# A nanobody against a Deinococcus RNA polymerase sigma subunit

The target is a sigma subunit of Deinococcus RNA polymerase, or possibly one domain of it: MTSNVMISADSDAALLRTLAGSRMGGASLPTADELGQCVRPFLPVLFALADRAGVADREAAVFAMLDEVQHWCHCWESTGLPARAWVVGMAQKRLRQYQLSNQH

The starting binder is a nanobody: QVKLEESGGGLVQAGGSLRLSCAASGSTSSIFRMGWFRQAPGKEREFVADITRQLGYTYYADSVKGRFTIYRDNYKNTVYLQMNSLKPEDTAVYYCNALGLFSFKDYWGQGTQVTVSS

The two are predicted to dock like this:
């Protein structure tokens, strides 16, 4: 989880740490500026995942993915996963649940 | 393009309850989360509670945990703040807030006054 992956993983990890820090104390979600800075770099991959899955409402699917990421990001570091892999994994898990409940 | 309309404020005795409502209209599909902030005279606006639009995760300021409950309707266009065991310290103008995801802008309602008398 170090070395060569750390150069690109450091920027993704820094974004997740910033997002997790905005939840410190459990008091609030990030401000609009914080959210934009922390999640905007991930939006292309999240929309791509929704598009490949063929969901009926891609925006709702991405909103659900981001709900999960914001809610659980404070647990990410203890997983040992690279930040981007963790974000994608959370998104894929949410997407499977979304497809099972919405369909078609 | 998002409009927020609060209602439900008023005067209540300490220990009483109120329920605030906030109805969103306009480009509501872009709303990512909604919540409540409050501002007492001479103080900075402070966070009270949030709920995420899609999955409904909730978050509360420590000062209101166990007394206030935020929830939404089935259509996710209206959020409510149930305020129980009210204290004079809860006296403030309460503002509905919504965050638009792609604009990354906060939208604010006009505010509704809550006054808790001893």
């Amino acid at each position: 989880m170090t070395s060569n992956v750390m150069i690109s993983a450091d920027s993704d990890a820094a974004l997740l740490r910033t997002l997790a820090g905005s939840r410190m104390g459990g008091a609030s979600l990030p401000t609009a500026d914080e959210l934009g800075q922390c999640v905007r770099p991930f939006l292309p991959v999240l929309f791509a995942l929704a598009d490949r899955a063929g969901v009926a409402d891609r925006e709702a699917a991405v909103f659900a993915m981001l709900d999960e990421v914001q809610h659980w990001c404070h647990c990410w570091e203890s997983t040992g996963l690279p930040a981007r892999a963790w974000v994608v994994g959370m998104a894929q898990k949410r997407l499977r649940q979304y497809q099972l409940s919405n369909q078609h | 393009q998002v409009k927020l309309e609060e209602s439900g404020g008023g005067l209540v005795q300490a220990g009483g309850s109120l329920r605030l409502s906030c109805a969103a209209s306009g480009s509501t599909s872009s709303i990512f989360r909604m919540g409540w902030f409050r501002q007492a005279p001479g103080k900075e606006r402070e966070f009270v509670a949030d709920i995420t639009r899609q999955l409904g995760y909730t978050y509360y300021a420590d000062s209101v945990k166990g007394r206030f409950t935020i929830y939404r309707d089935n259509y996710k266009n209206t959020v409510y703040l149930q305020m129980n065991s009210l204290k004079p310290e809860d006296t403030a103008v309460y503002y509905c807030n919504a965050l638009g995801l792609f604009s990354f802008k906060d939208y604010w309602g006009q505010g509704t006054q809550v006054t808790v008398s001893s």

Residues are numbered sequentially along each chain, not by an antibody scheme. Every structure and outcome here is computed, and nothing has been measured in a laboratory.

## The site

The site is mostly helical. The target's Leu35, Val39, Phe63 and Leu66 form a nonpolar patch, covered by the binder's CDR3 and by Phe32 of CDR1. Beside it, the target's acidic Asp67 and Glu68, flanked by His71 and Arg94, face CDR2. A target loop that includes Arg23, Leu29 and Pro30 runs toward the binder's framework.

Each variant is made from, and compared with, the working design, meaning the best one so far.

## Tryptophan in place of Leu99

The binder's Leu99, in CDR3, rests against the target's Ala32 and Leu35. With tryptophan there, predicted affinity falls, and leucine stays. The indole keeps these contacts, reaches target Gly36 and hydrogen-bonds to the Ala32 backbone, so the contacts alone do not explain the loss.

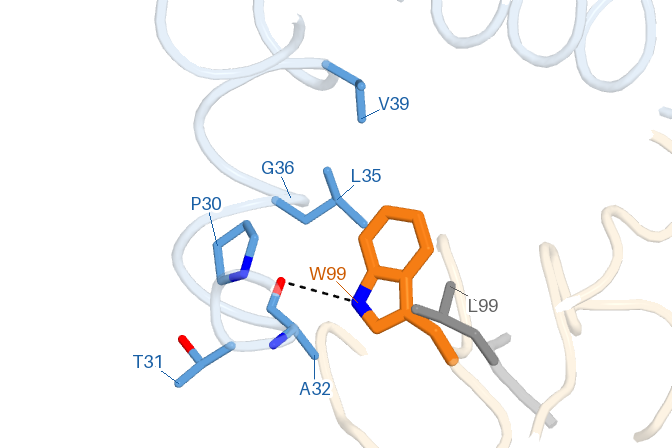
Tryptophan in place of Leu99 near target Ala32, Leu35 and Gly36, with the old side chain gray, the new one orange and target residues blue. The close-ups each come from a single predicted structure, whose polar contacts are dashed; the text goes by what most predictions agree on, which may be fewer bonds.

## Lysine in place of Leu55

Leu55 in CDR2 lies against the target's Ala64, Asp67, Glu68 and Arg94, and its backbone hydrogen-bonds to Asp67. Lysine lowers predicted affinity and is dropped. It forms a salt bridge with Glu68, but leaves Ala64 and brings a positive charge close to Arg94. Repulsion and lost packing probably outweigh the new pairing.

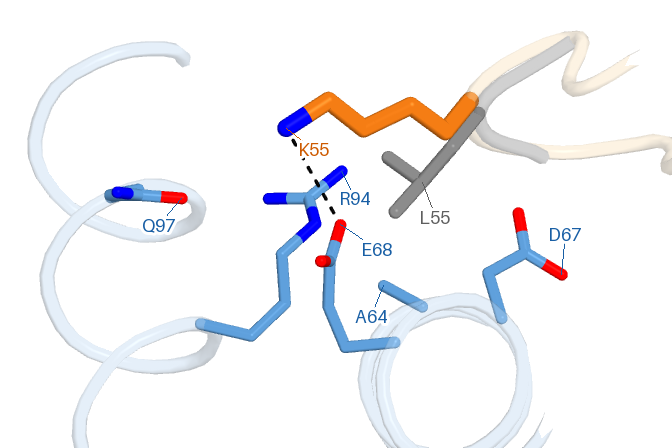
Lysine in place of Leu55, with target Ala64, Glu68 and Arg94.

## Serine in place of Tyr57

Tyr57 in CDR2 covers the target's Asp67, Glu68 and His71 and hydrogen-bonds to Glu68. Predicted affinity falls sharply with serine, so tyrosine remains. The variant has no reliably modelled binding position. Serine is probably too short to reach the partners of tyrosine.

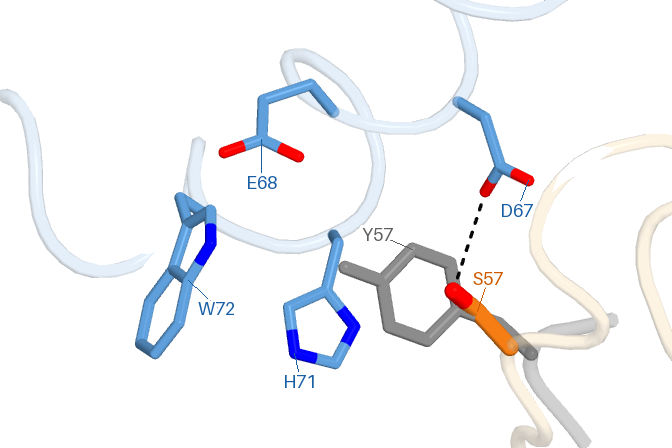
Serine in place of Tyr57, with target Asp67, Glu68 and His71.

## Glycine in place of Ser30

Ser30 in CDR1 only grazes the target's Phe63. With glycine, predicted affinity rises, and the swap enters the working design. Gly30 is just as peripheral, while the binder's Leu101 trades target Leu66 for Leu35. Glycine's backbone freedom may help the loop settle, though no direct contact accounts for the gain.

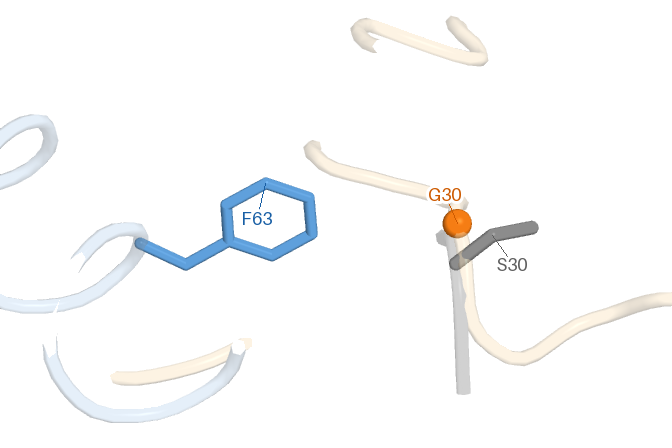
Glycine in place of Ser30, beside target Phe63.

## Lysine in place of Arg33, tryptophan in place of Leu55, histidine in place of Tyr59

The binder's Arg33 touches target Leu29 and hydrogen-bonds to the Pro30 backbone. Its Leu55 sits between target Ala64 and Glu68, and its Tyr59 touches target Arg23 and hydrogen-bonds to His71. Together the swaps lower predicted affinity, and none is kept.

Lys33 and His59 lose those hydrogen bonds. Trp55 gives up Glu68 but reaches target Tyr98 and bonds to the Ala64 backbone. The lost bonds may matter, but the cost cannot be assigned to one swap.

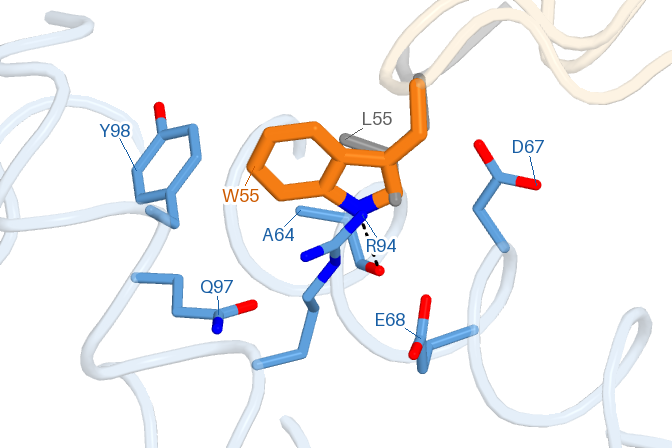
Tryptophan in place of Leu55, with target Ala64, Arg94 and Tyr98.

## Tryptophan in place of Tyr57

This swap puts a larger ring where the binder's tyrosine meets target Asp67, Glu68 and His71. The result is a large fall in predicted affinity, and the swap is discarded. Tryptophan still lies on Asp67 and His71, but both it and the binder's Leu55 lose Glu68. An aromatic surface apparently cannot replace a polar link to that carboxylate.

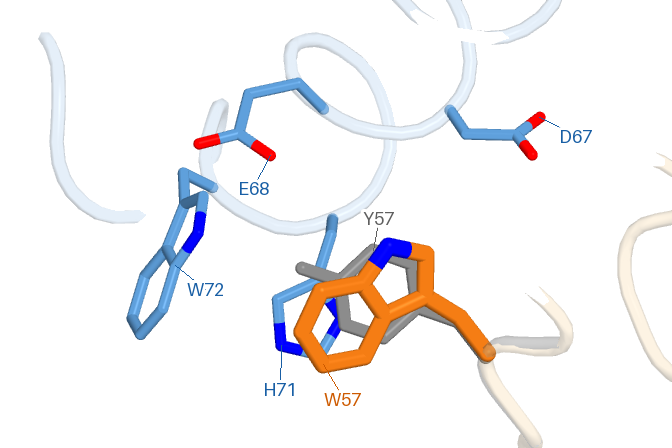
Tryptophan in place of Tyr57, with target Asp67, Glu68 and His71.

## Arginine in place of Tyr57

Here a positive side chain replaces the same tyrosine, with its hydrogen bond to target Glu68. Predicted affinity holds about level, and the working design keeps tyrosine. Arginine forms salt bridges with the target's Asp67 and Glu68 and still touches His71. Losing the ring and approaching the target's positive Arg94 may offset those gains.

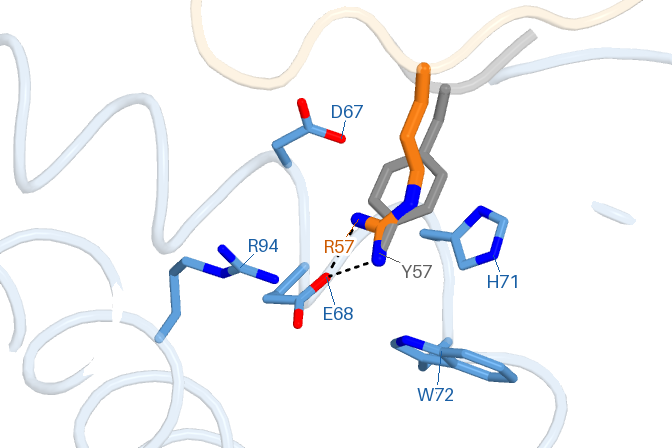
Arginine in place of Tyr57, with target Asp67, Glu68 and Arg94.

## Isoleucine in place of Phe102

Phe102 in CDR3 contacts the target's Phe47, Glu59 and Phe63. Isoleucine leaves predicted affinity essentially unchanged and is not adopted. It retains only Phe63, which suggests that the ring's other contacts add little.

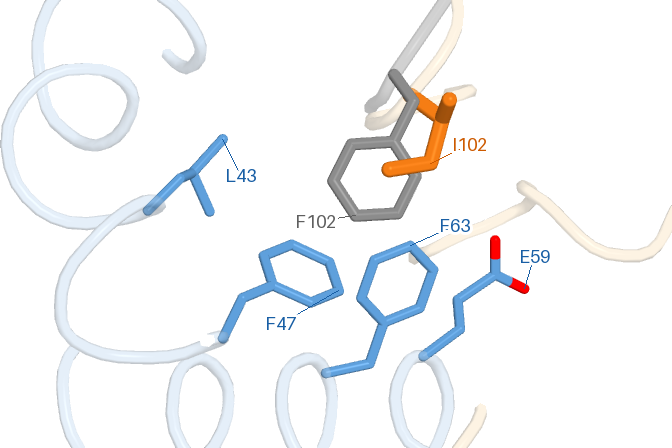
Isoleucine in place of Phe102, with target Phe47, Glu59 and Phe63.

## Tryptophan in place of Asp50

Asp50 in CDR2 makes a salt bridge with the target's Arg23. Predicted affinity falls with tryptophan, and aspartate stays. The indole settles against target Leu29, but the salt bridge disappears and the binder's Leu101 leaves target Leu35. The new packing seems too little to repay those losses.

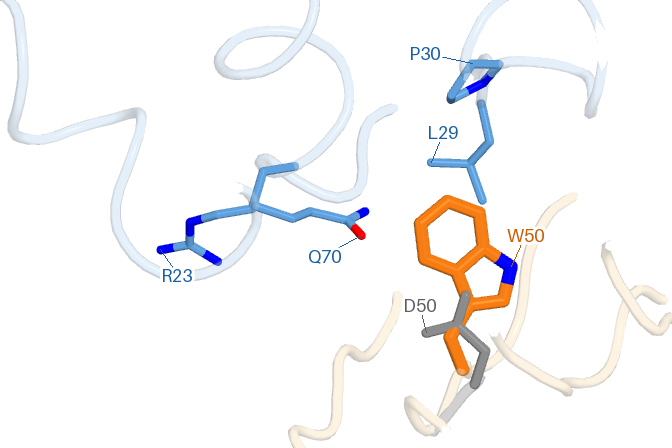
Tryptophan in place of Asp50, with target Arg23 and Leu29.

## Valine in place of Tyr59

The binder's Tyr59 leans on target Arg23 and hydrogen-bonds to His71. Valine brings predicted affinity down and is set aside. It scarcely reaches Arg23 and cannot bond to His71, and the binder's Arg33 loses its bond to target Pro30. Tyrosine's length and hydroxyl probably help secure this edge of the interface.

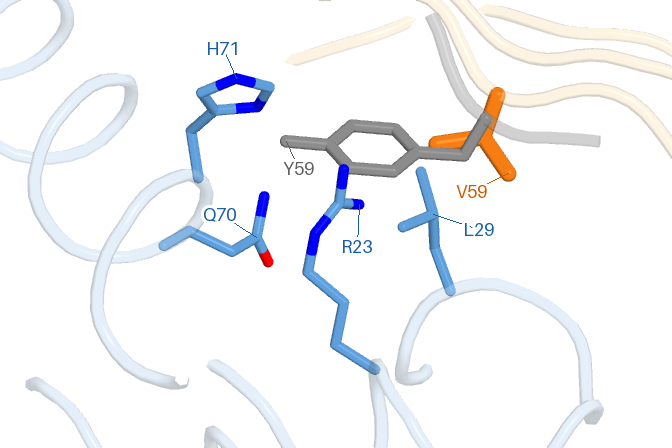
Valine in place of Tyr59, with target Arg23 and His71.

## Lysine in place of Arg33, valine in place of Tyr57, phenylalanine in place of Leu101

The binder's Arg33 and Tyr57 bond to target Pro30 and Glu68 respectively, while its Leu101 touches target Leu35, Val39 and Phe63. Predicted affinity falls steeply, and the working design is unchanged. No dependable complex emerges. Valine's inability to bond to Glu68 is a plausible cause, but the other swaps may contribute.

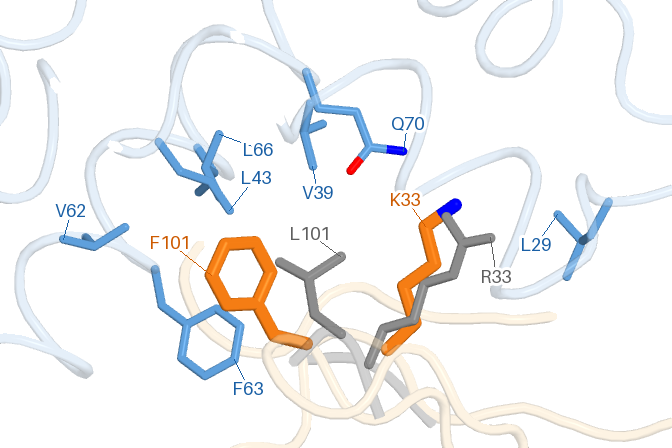
Phenylalanine in place of Leu101 and lysine in place of Arg33, with target Leu29, Val39 and Phe63.

## Glutamate in place of Gln54, arginine in place of Tyr57, lysine in place of Gly100

The binder's Gln54 lies on target Ala60, Phe63 and Ala64. Its Tyr57 bonds to target Glu68, and its Gly100 just brushes target Ala32. Predicted affinity rises, and all three swaps are carried forward.

Glu54 keeps glutamine's contacts, Arg57 forms salt bridges with target Asp67 and Glu68, and Lys100 finds no lasting partner. Arg57 also no longer sits close to target Arg94. Since arginine alone made little difference, the gain probably needs at least one of its companions, though which is unresolved.

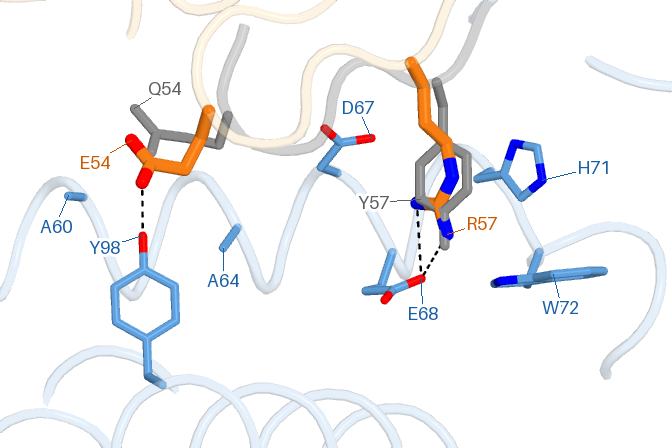
Glutamate in place of Gln54 and arginine in place of Tyr57, with target Ala60, Ala64, Asp67 and Glu68.

## Arginine in place of Glu54

This swap reverses the charge of the binder residue lying on target Ala60, Phe63 and Ala64. A large drop in predicted affinity follows, so glutamate is retained. Arg54 loses Ala64, the binder's Leu55 loses target Glu68, and its Arg57 again approaches target Arg94. Extra bulk and positive charge may unsettle CDR2 as a whole.

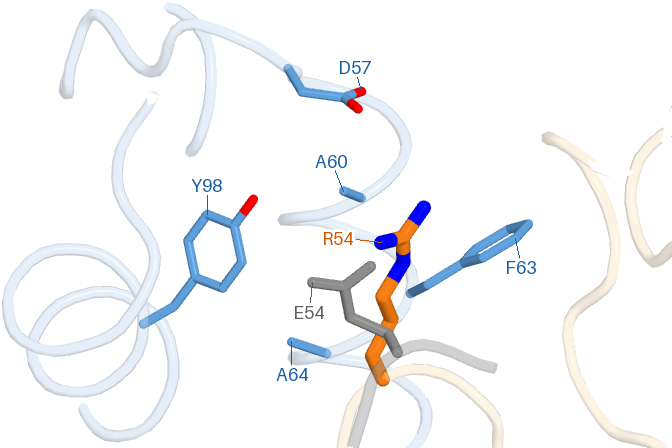
Arginine in place of Glu54, with target Ala60, Phe63 and Ala64.

## Tyrosine in place of Arg33, isoleucine in place of Thr52, serine in place of Leu99

The binder's Arg33 now hydrogen-bonds to target Pro30 and Gln70. Its Thr52 bonds to target Asp67, and its Leu99 touches target Ala32. Predicted affinity falls far, and the swaps are dropped. The binder cannot be placed with confidence. Isoleucine lacks the hydroxyl that serves Asp67 and serine offers little nonpolar surface, but no swap's effect is isolated.

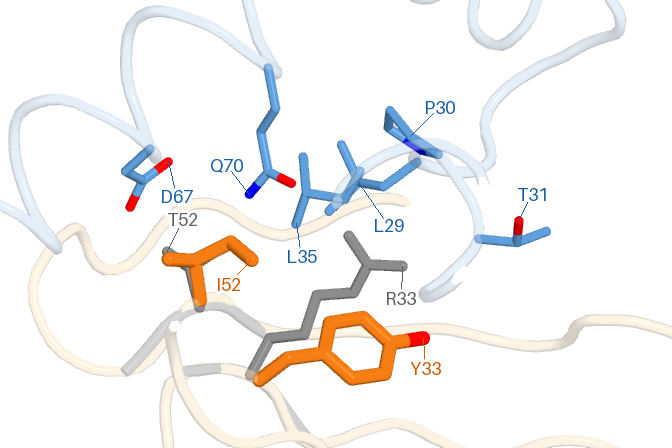
Tyrosine in place of Arg33 and isoleucine in place of Thr52, laid onto the earlier design's pose, with target Pro30, Asp67 and Gln70.

## Aspartate in place of Arg57, glutamate in place of Phe104, phenylalanine in place of Asp106

The binder's Arg57 pairs with target Asp67 and Glu68. Its Phe104 spreads over target Leu35, Gly36, Val39, Arg40 and Leu43, while its Asp106 hardly meets target Ala32. The combination sharply lowers predicted affinity and is not kept. There is no trustworthy structure to inspect. An acid facing acids and a charge on a nonpolar patch are both likely liabilities, though their shares are unknown.

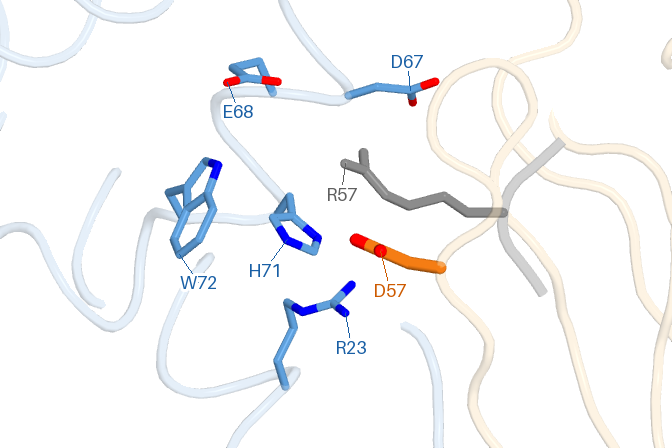
Aspartate in place of Arg57, with target Asp67, Glu68 and His71.

## Alanine in place of Phe32

Phe32 in CDR1 nestles among the target's Leu35, Phe63, Leu66, Asp67 and Gln70. With alanine, predicted affinity plunges, so phenylalanine stays. The modelled complex becomes uncertain after this single swap, suggesting that the ring is an anchor spanning neighboring target helices.

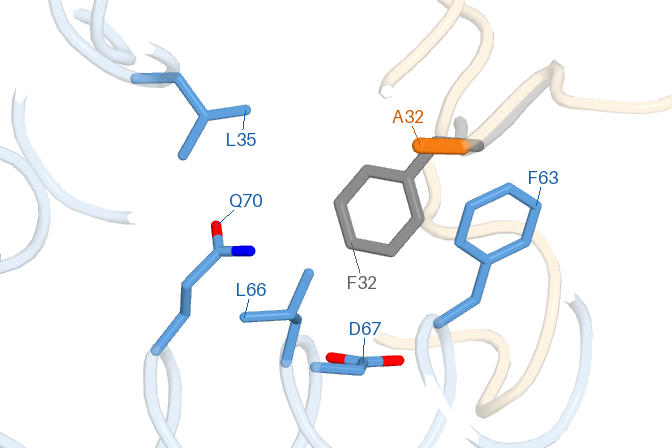
Alanine in place of Phe32, with target Leu35, Phe63, Leu66 and Gln70.

## Tyrosine in place of Leu55

The binder's Leu55 still contacts target Ala64, Asp67, Glu68 and Arg94. Predicted affinity falls with tyrosine, and leucine is kept. The backbone bond to Asp67 survives, but packing against Ala64 and Glu68 does not. Leucine's compact, branched shape seems to fit better than the longer side chains tried here.

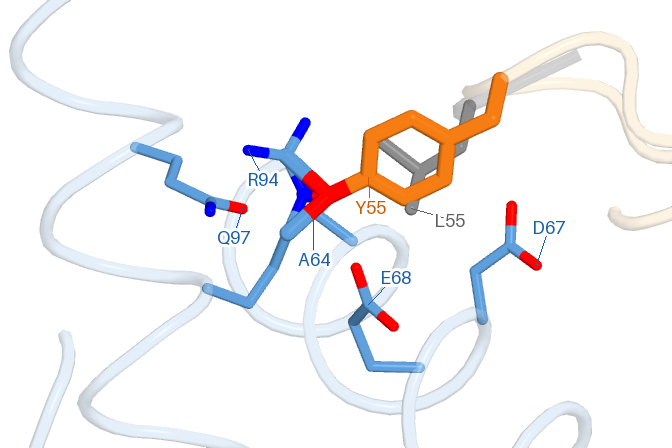
Tyrosine in place of Leu55, with target Ala64, Asp67 and Arg94.

## Tyrosine in place of Asp50

In this working design, the binder's Asp50 no longer pairs with target Arg23 and only skims Leu29. Tyrosine raises predicted affinity and is adopted. Its ring lies against the target's Met24 and Leu29. The binder's framework joins in, with Phe37 reaching Met24 and Phe47 reaching both.

A small hydrophobic cluster around the target loop is the likely benefit. Tryptophan did not engage Met24 and cost a salt bridge, so both ring shape and the different background may explain the contrast.

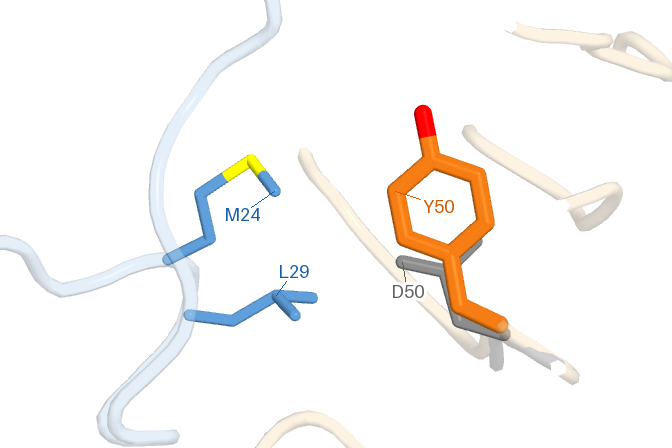
Tyrosine in place of Asp50, with target Met24 and Leu29.

## The resulting design

The best design overall carries Gly30, Tyr50, Glu54, Arg57 and Lys100: QVKLEESGGGLVQAGGSLRLSCAASGSTSGIFRMGWFRQAPGKEREFVAYITRELGRTYYADSVKGRFTIYRDNYKNTVYLQMNSLKPEDTAVYYCNALKLFSFKDYWGQGTQVTVSS

Its predicted affinity is far above that of the starting nanobody, and its interface is modelled with confidence.

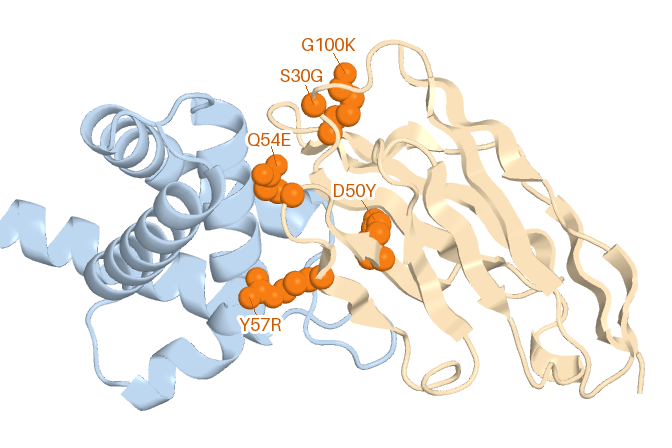
The whole final complex, with the target pale blue, the binder pale orange and side chains that differ from the start as orange spheres.

## What this target wants from a binder

On the target's nonpolar patch, the predictions favor a large hydrophobic anchor at binder position 32, supported by nonpolar CDR3 residues. Leucine suits position 99 better than tryptophan, and position 102 accepts isoleucine or phenylalanine. The binder's Phe104 looks important, though it was changed only alongside other residues.

At the target's Asp67 and Glu68, they favor a long hydrogen-bond donor at binder position 57, either tyrosine or arginine, with leucine at 55. Arginine does best in the company of Glu54 and Lys100. The binder's Tyr59 is worth preserving for its bond to target His71, as, less certainly, are the bonds made by binder Arg33 and Thr52. Against the target's Met24 and Leu29, tyrosine is favored at position 50.

The predictions argue against shrinking binder residues 32, 57 or 59, enlarging 55, placing arginine at 54, and using tryptophan at 50, 57 or 99. Acidic side chains facing the target's acidic pair or its nonpolar patch are probably best avoided too.